Designing a nanobody against a helical site on a bacterial monooxygenase

A histidine, its ring able both to lie against nonpolar groups and to form hydrogen bonds, sits on a helix between an aspartate one turn before it and a tryptophan one turn after. It belongs to the target, an antibiotic biosynthesis monooxygenase from a Steroidobacteraceae bacterium. All structures and binding effects described here were computed, and none was measured.

The target sequence, possibly one domain of the protein: MYRIVWEYDVRPEQITQFEQVYSSEGLWAQFFRNSADYIGTELFRATGETRRYITLDRWRSRAAYEAFRKTFAADYAHLDEWCERLVEHERTLGVTDDGKD

The starting nanobody: EVQLVESGGGTVQPGGSLRLSCEVSGTIFRDRNNGWDRQAPGKQRELVATILIRFGTLYADSVKGRFAISRDKDKNTVYLEMNNLKPEDTAVYYCDVGDYDDDTGDSDHSWGQGTQVTVSS

Predicted starting complex, target first:
């Protein structure tokens, strides 16, 4: 299983929309479900009064994720550019891979 | 040059319906994403619906089941059918055409001037 962890600093006025878009049933999850190897996304809010969120994306393999990114590159870029308006900063915290390519 | 002409906006009562049209013209050399954004007063622009290059359609949660996006390739026109309209749907609606540059990895959007939709309560 291949896991990707992202961190976001969300614009205060965009929190509601960000949660809708990045939820397990949101636009990103709907888009990724075009791949049978996508397992799911979990959204976590940092405790306290922060605008910080973490997503955990799960895929059956790294190769499946990379193939999806290649095949849907234009669609991914379209959605990613639109979503940049929701956040001040985003970064990958890391990936985990249990070795099943 | 890509040109976008939006039409079909207006004022409607809650529960009513409208059909927005966007005629796309100009030089088009490759497949593009087509969609609709909206901006309500005092709010940021949000994605409403989009037609993806390789796979079907995506909708914002707030409009699922009520709105339908479609495309007529012969007329190079994108439609947004809006049903069961609510006061919160009041906004300027923009036709959106996405363009992706393989060399730079950047994507750009072209938008029209927008069409006003007002749902009066």
């Amino acid at each position: 299983m291949y896991r990707i962890v992202w961190e976001y600093d969300v614009r205060p006025e965009q929190i509601t929309q960000f949660e809708q878009v990045y939820s397990s049933e949101g636009l990103w999850a709907q888009f990724f479900r075009n791949s049978a190897d996508y397992i799911g996304t979990e959204l976590f809010r940092a405790t306290g009064e922060t605008r910080r969120y973490i997503t955990l994306d799960r895929w059956r393999s790294r190769a499946a994720y990379e193939a999806f990114r290649k095949t849907f590159a234009a669609d991914y870029a379209h959605l990613d550019e639109w979503c940049e308006r929701l956040v001040e900063h985003e970064r990958t915290l890391g990936v985990t891979d249990d070795g099943k390519d | 040059e890509v040109q976008l002409v939006e039409s079909g906006g207006g004022t409607v009562q809650p529960g009513g319906s409208l059909r927005l049209s966007c005629e796309v013209s100009g030089t088009i050399f490759r497949d593009r994403n087509n969609g609709w954004d909206r901006q309500a007063p005092g709010k940021q622009r949000e994605l409403v619906a989009t037609i993806l290059i390789r796979f079907g359609t995506l909708y914002a949660d707030s409009v699922k089941g009520r709105f339908a996006i479609s495309r007529d390739k012969d007329k190079n026109t994108v439609y947004l059918e809006m049903n069961n309209l609510k006061p919160e749907d009041t906004a300027v609606y923009y036709c959106d055409v996405g363009d992706y540059d393989d060399d730079t990895g950047d994507s750009d959007h072209s938008w029209g001037q927008g069409t006003q939709v007002t749902v009066s309560s």

Numbering runs sequentially along each chain and follows no antibody scheme. Each variant was made from the best design so far, the incumbent, and compared with it. The first incumbent was the starting nanobody, which the model could not place reliably on the target.

Leu52Tyr, in the binder's CDR2 loop, came out behind in the prediction. It exchanged a branched aliphatic side chain for an aromatic ring with a hydroxyl. Neither design had a dependable pose, so contacts could not explain the loss.

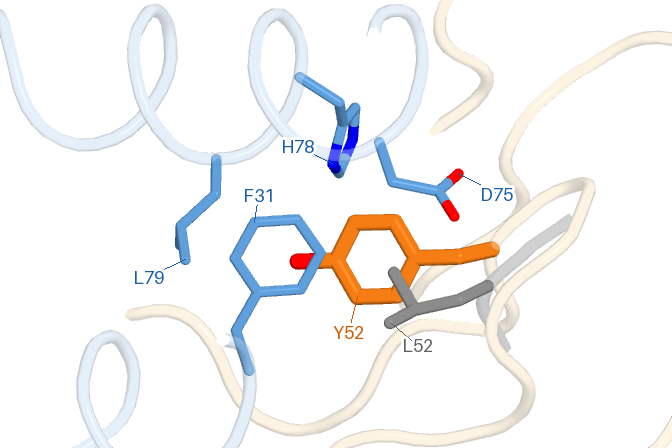
Leu52Tyr, with the old side chain gray, the new one orange, and target Phe31, Asp75, His78 and Leu79 blue. Throughout, dashed lines are the polar contacts of just the one model drawn; the description keeps to bonds found in a majority of the models.

Tyr59Asn, also in CDR2, left the modelled interaction about the same. The small amide that replaced the ring only grazed target Leu27, and the starting nanobody remained the incumbent.

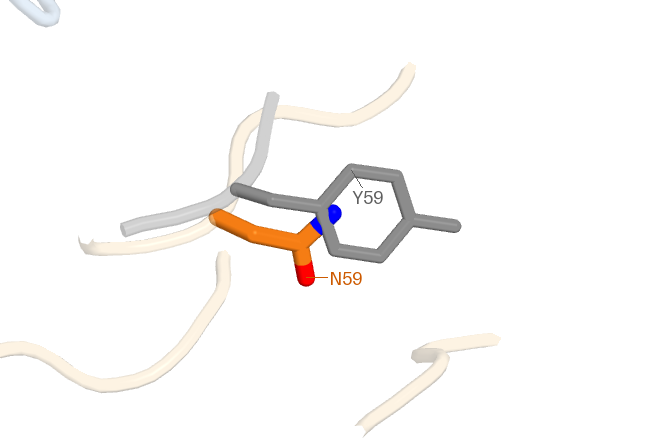
Tyr59Asn, with no target residue near enough to be drawn.

Arg54Leu made the nanobody less likely to bind, by the model, and was dropped. It removed a positive charge from CDR2, but the binding geometry was uncertain both before and after, so no particular contact could be blamed.

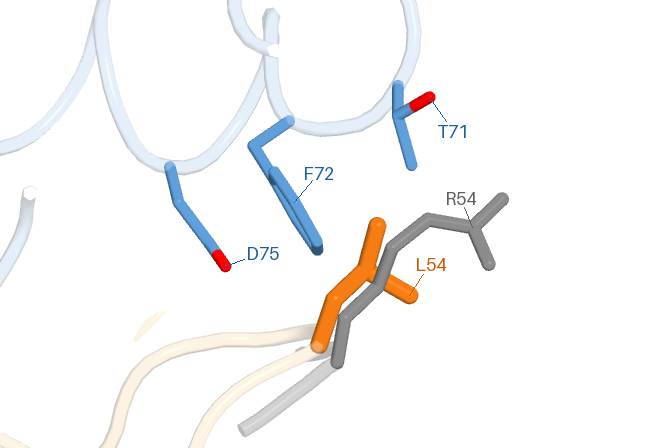
Arg54Leu with target Thr71, Phe72 and Asp75.

Asn34Phe/Leu52Phe came out far ahead in the prediction and became the incumbent. The nanobody now had a defined pose, in which its Phe52 rested against target Phe31, Asp75, His78 and Leu79, while its Phe34, in CDR1, only brushed His78. A flat hydrophobic ring plausibly suited this patch, where phenylalanine, histidine and leucine offered nonpolar surface. The contacts pointed toward position 52, but neither mutation was tested alone, so the credit belonged to the pair.

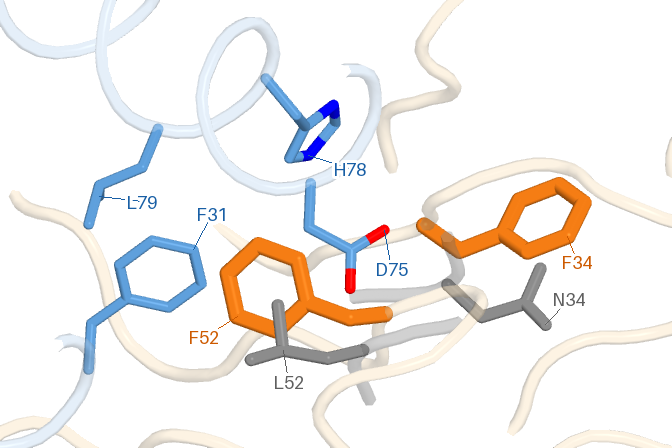
Asn34Phe/Leu52Phe with target Phe31, Asp75, His78 and Leu79.

Leu58Ile, in CDR2, was about level by the score and was not kept. Leucine had touched target Gln30, whereas isoleucine, which branches closer to the backbone, also reached Leu27, Phe31 and Leu79. The backbone of binder Tyr59 gained a hydrogen bond to target Gln30, while binder Arg54 stopped packing against target Thr71. Wider contact brought no clear predicted benefit here.

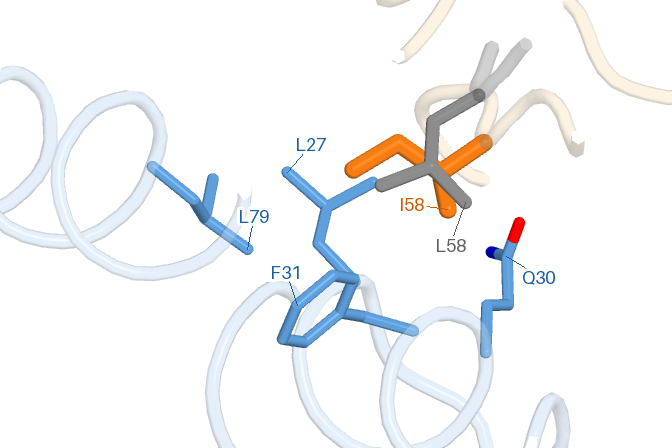
Leu58Ile with target Leu27, Gln30, Phe31 and Leu79.

With Asn33Gly/Ser107Asn, the modelled interaction got much weaker. In CDR1, Asn33 had hydrogen-bonded to the backbone of target Ala74 and leaned on His78, and glycine kept only a trace of the latter contact. In CDR3, Ser107 had sat against target Ala77, but the larger asparagine found no steady partner. Framework hydrogen bonds from Gln44 and Arg45 to target Gln14 and Gln17 also vanished. A new bond from the binder's Ile53 backbone to target Asp75, and relief of the like-charge approach between binder Asp108 and target Glu81, evidently did not compensate.

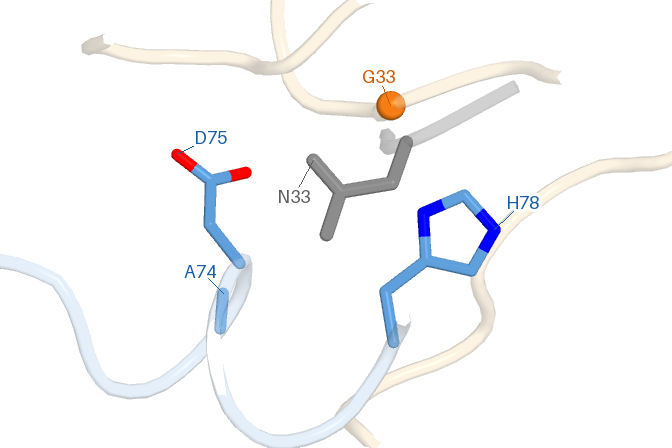
Asn33Gly with target Ala74, Asp75 and His78.

Arg54Gly/Tyr100Arg was far inferior by the score, and the pose became unreliable. Binder Arg54 had lain along target Thr71 and Phe72, hydrogen-bonding to the Thr71 backbone and, through its own backbone, to Asp75. Tyr100, in CDR3, had covered target Ala73, Ala74 and Ala77. Glycine may have loosened CDR2, and a flexible charged arginine may have been a poor cover for alanine methyl groups, but the effects could not be separated.

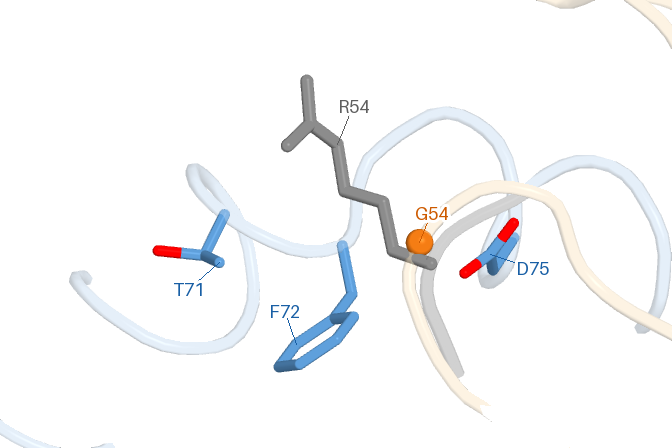
Arg54Gly with target Thr71, Phe72 and Asp75.

Ile53Leu/Phe55Ile, both in CDR2, was expected to reduce affinity greatly. The local contacts did little to explain this: position 53 remained at the fringe of target Asp75, and Ile55 met target Phe31, Asn34 and Phe72 as the phenylalanine had, though without its backbone hydrogen bond to Asp75. Elsewhere, binder Asn33 gained a bond to that aspartate, but the framework bonds to target Gln14 and Gln17 were lost, as was the packing of binder Arg54 against Thr71. Altered branching in the loop may have shifted how the whole nanobody sat.

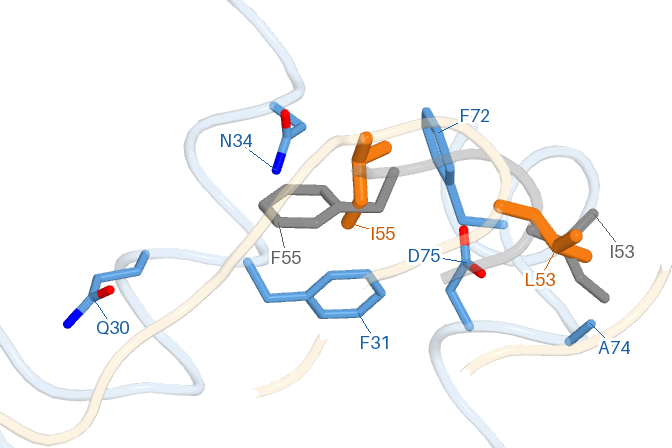
Ile53Leu/Phe55Ile with target Gln30, Phe31, Asn34, Phe72, Ala74 and Asp75.

Val97Glu/Tyr100Ile, in CDR3, fell far behind in the prediction and could no longer be placed with confidence. Binder Val97 had only skimmed target His78, while Tyr100 had spread over the target's alanines. Isoleucine offered less flat surface than the ring, and glutamate brought negative charge toward a helix already carrying target Asp75 and Glu81. Either could have done the damage.

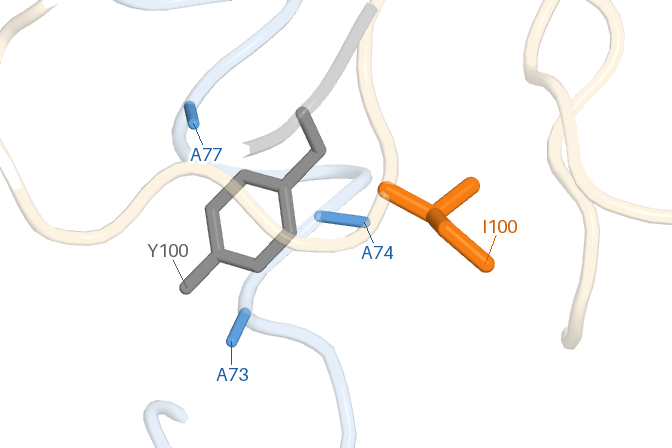
Tyr100Ile with target Ala73, Ala74 and Ala77.

The Phe34Glu/Ile53His variant was much less likely to bind, by the model, and had no settled pose. Both original residues had been marginal to the interface, binder Phe34 near target His78 and binder Ile53 near target Ala74 and Asp75, so lost contacts hardly accounted for the result. These hydrophobic side chains may have supported the binder's loops, or the added acid may have been unwelcome.

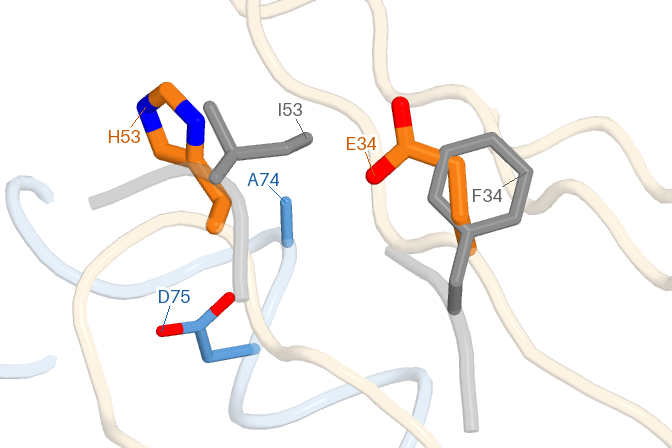
Phe34Glu/Ile53His with target Ala74 and Asp75.

Tyr100Glu made the modelled interaction far weaker. The packing against target Ala73, Ala74 and Ala77 gave way to an uncertain pose, and this time a single mutation was responsible. Small alanine side chains leave a shallow nonpolar surface on a helix, which probably suited a ring and gave a carboxylate nothing in return for shedding its water.

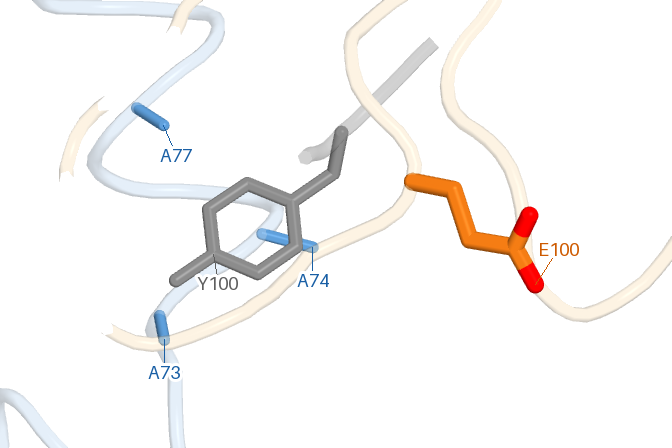
Tyr100Glu with target Ala73, Ala74 and Ala77.

A large reduction in affinity was expected from Asn33Asp, which also left the model without a reliable pose. Binder Asn33 had touched target His78 and hydrogen-bonded to the Ala74 backbone. Aspartate has nearly the same shape, but it cannot donate a hydrogen bond to a backbone carbonyl, and its charge would lie near target Asp75. A need for the amide would also fit the earlier variant with glycine here.

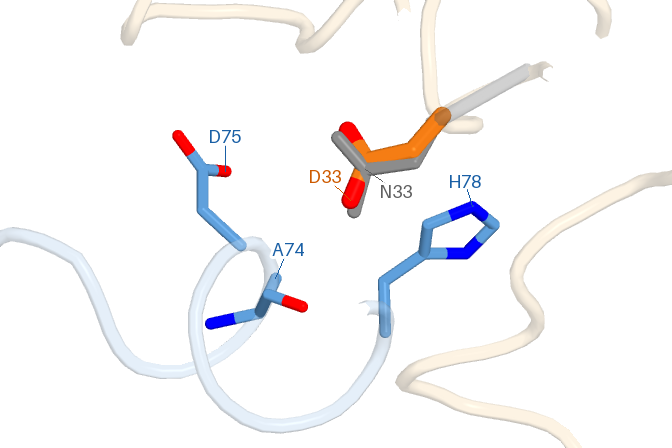
Asn33Asp, laid onto the earlier design's pose, with target Ala74, Asp75 and His78.

By the score, Phe52Glu/Arg54Gln was far inferior. Binder Glu52 hydrogen-bonded to target His78, but it gave up the ring's contacts with Phe31 and Leu79 and put a negative charge beside Asp75. Binder Gln54 kept the backbone bond to target Asp75 and the contact with Phe72 but let go of Thr71. Binder Asn33, Thr50 and Asp96 gained contacts, while Ser107 left target Ala77 and His109 lost its bond to the target's His78 backbone. Repulsion and lost hydrophobic packing probably outweighed the new hydrogen bonds.

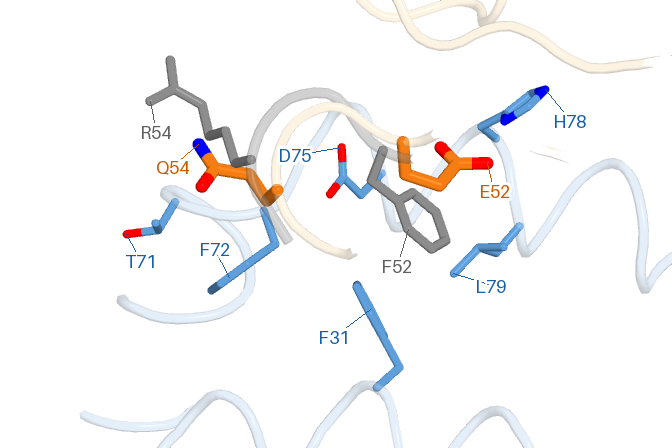
Phe52Glu/Arg54Gln with target Phe31, Thr71, Phe72, Asp75, His78 and Leu79.

Phe55Ala was expected to enhance affinity greatly, and it joined Phe34 and Phe52 in a new incumbent. Despite its size, the alanine still touched target Phe31 and Phe72, and it now packed against Asp75 as well. Its backbone kept the hydrogen bond to Asp75 and added one to target Asn34, which the ring had merely rested against. Binder Phe52 lost contact with target Leu79. The small side chain probably let the loop's backbone settle against its polar partners, which neither phenylalanine nor the branched isoleucine would have allowed as readily.

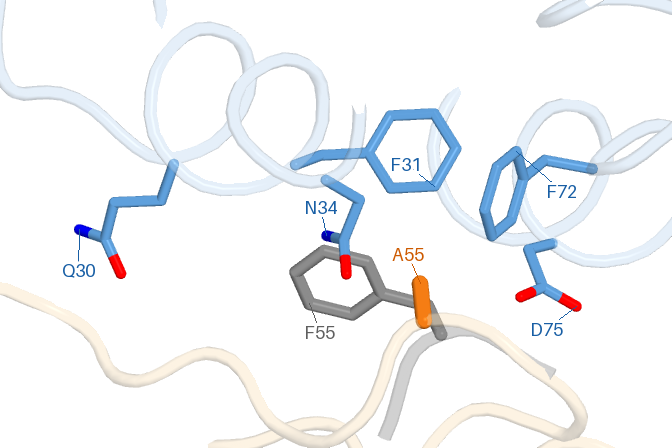
Phe55Ala with target Gln30, Phe31, Asn34, Phe72 and Asp75.

Phe52Pro/Gly98Thr came out far behind in the prediction. Proline kept the contact with target Asp75 but did not reach Phe31. In CDR3, Thr98 packed against target His78 and hydrogen-bonded to it, where glycine had scarcely made contact. Binder Asn33 and Ile53 gained bonds to target Asp75, and binder Thr50 to His78. However, the bonds from binder Asn33 to target Ala74 and from binder Ala55 to target Asn34 disappeared, along with the packing of framework Asp37 against target Trp82. Again, new polar contacts seemed a poor exchange for the existing fit.

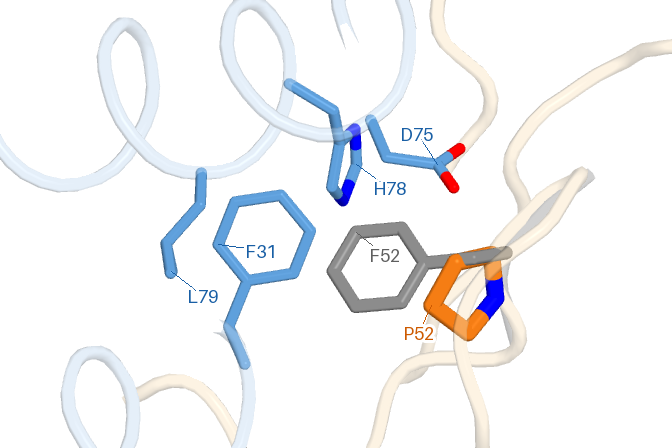
Phe52Pro with target Phe31, Asp75, His78 and Leu79.

Leu58Ile, now made alongside Ala55, strengthened the modelled interaction and was kept. Leucine had already been touching target Leu27, Gln30 and Phe31. Isoleucine added target Leu79, and binder Phe52 regained its own contact with that residue. The same mutation had been neutral beside Phe55, so its value depended on the rest of the loop, perhaps because it restored packing that the alanine had loosened.

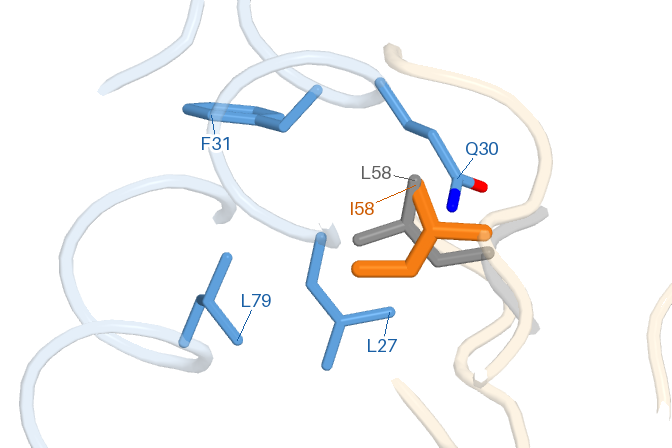
Leu58Ile with target Leu27, Gln30, Phe31 and Leu79.

The best design overall was Asn34Phe/Leu52Phe/Phe55Ala/Leu58Ile, which had a confidently modelled interface and came out far ahead of the start in the prediction.

Its sequence: EVQLVESGGGTVQPGGSLRLSCEVSGTIFRDRNFGWDRQAPGKQRELVATIFIRAGTIYADSVKGRFAISRDKDKNTVYLEMNNLKPEDTAVYYCDVGDYDDDTGDSDHSWGQGTQVTVSS

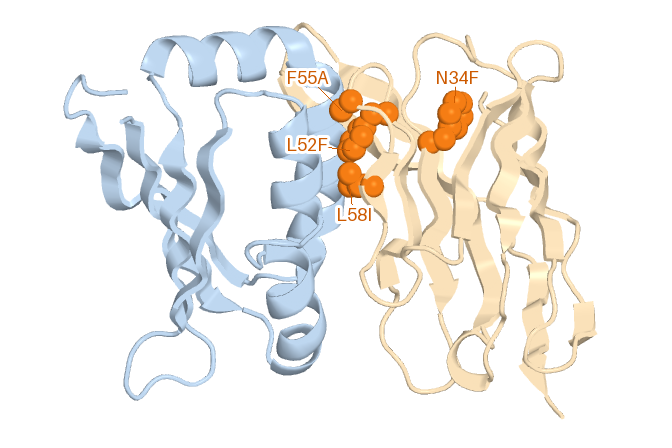
The final complex, with the target pale blue, the binder pale orange and the side chains that differ from the start as orange spheres.

Against this target, the predictions favored a CDR2 that fitted the hydrophobic patch of target Leu27, Phe31 and Leu79, with phenylalanine at binder position 52, a small residue at 55 and, given that, isoleucine at 58. The backbones of binder Arg54 and Ala55 bonded to target Asp75, and that of Ala55 to target Asn34 as well. Outside CDR2, the predictions favored a neutral amide at binder position 33 and an aromatic ring at 100 over the target's alanines. Binder Phe34 belonged to the favored design, though its separate worth was never established. Binder Asp96 and His109 engaged target His78, and framework residues met target Gln14, Gln17 and Trp82, but none of those positions was varied.

The predictions disfavored new acids near the helix bearing target Asp75 and Glu81, since every variant that added one fell far behind. They also went against variants that removed Arg54 or replaced Phe52 or Tyr100, and extra hydrogen bonds did not rescue a design that had given up hydrophobic packing at position 52.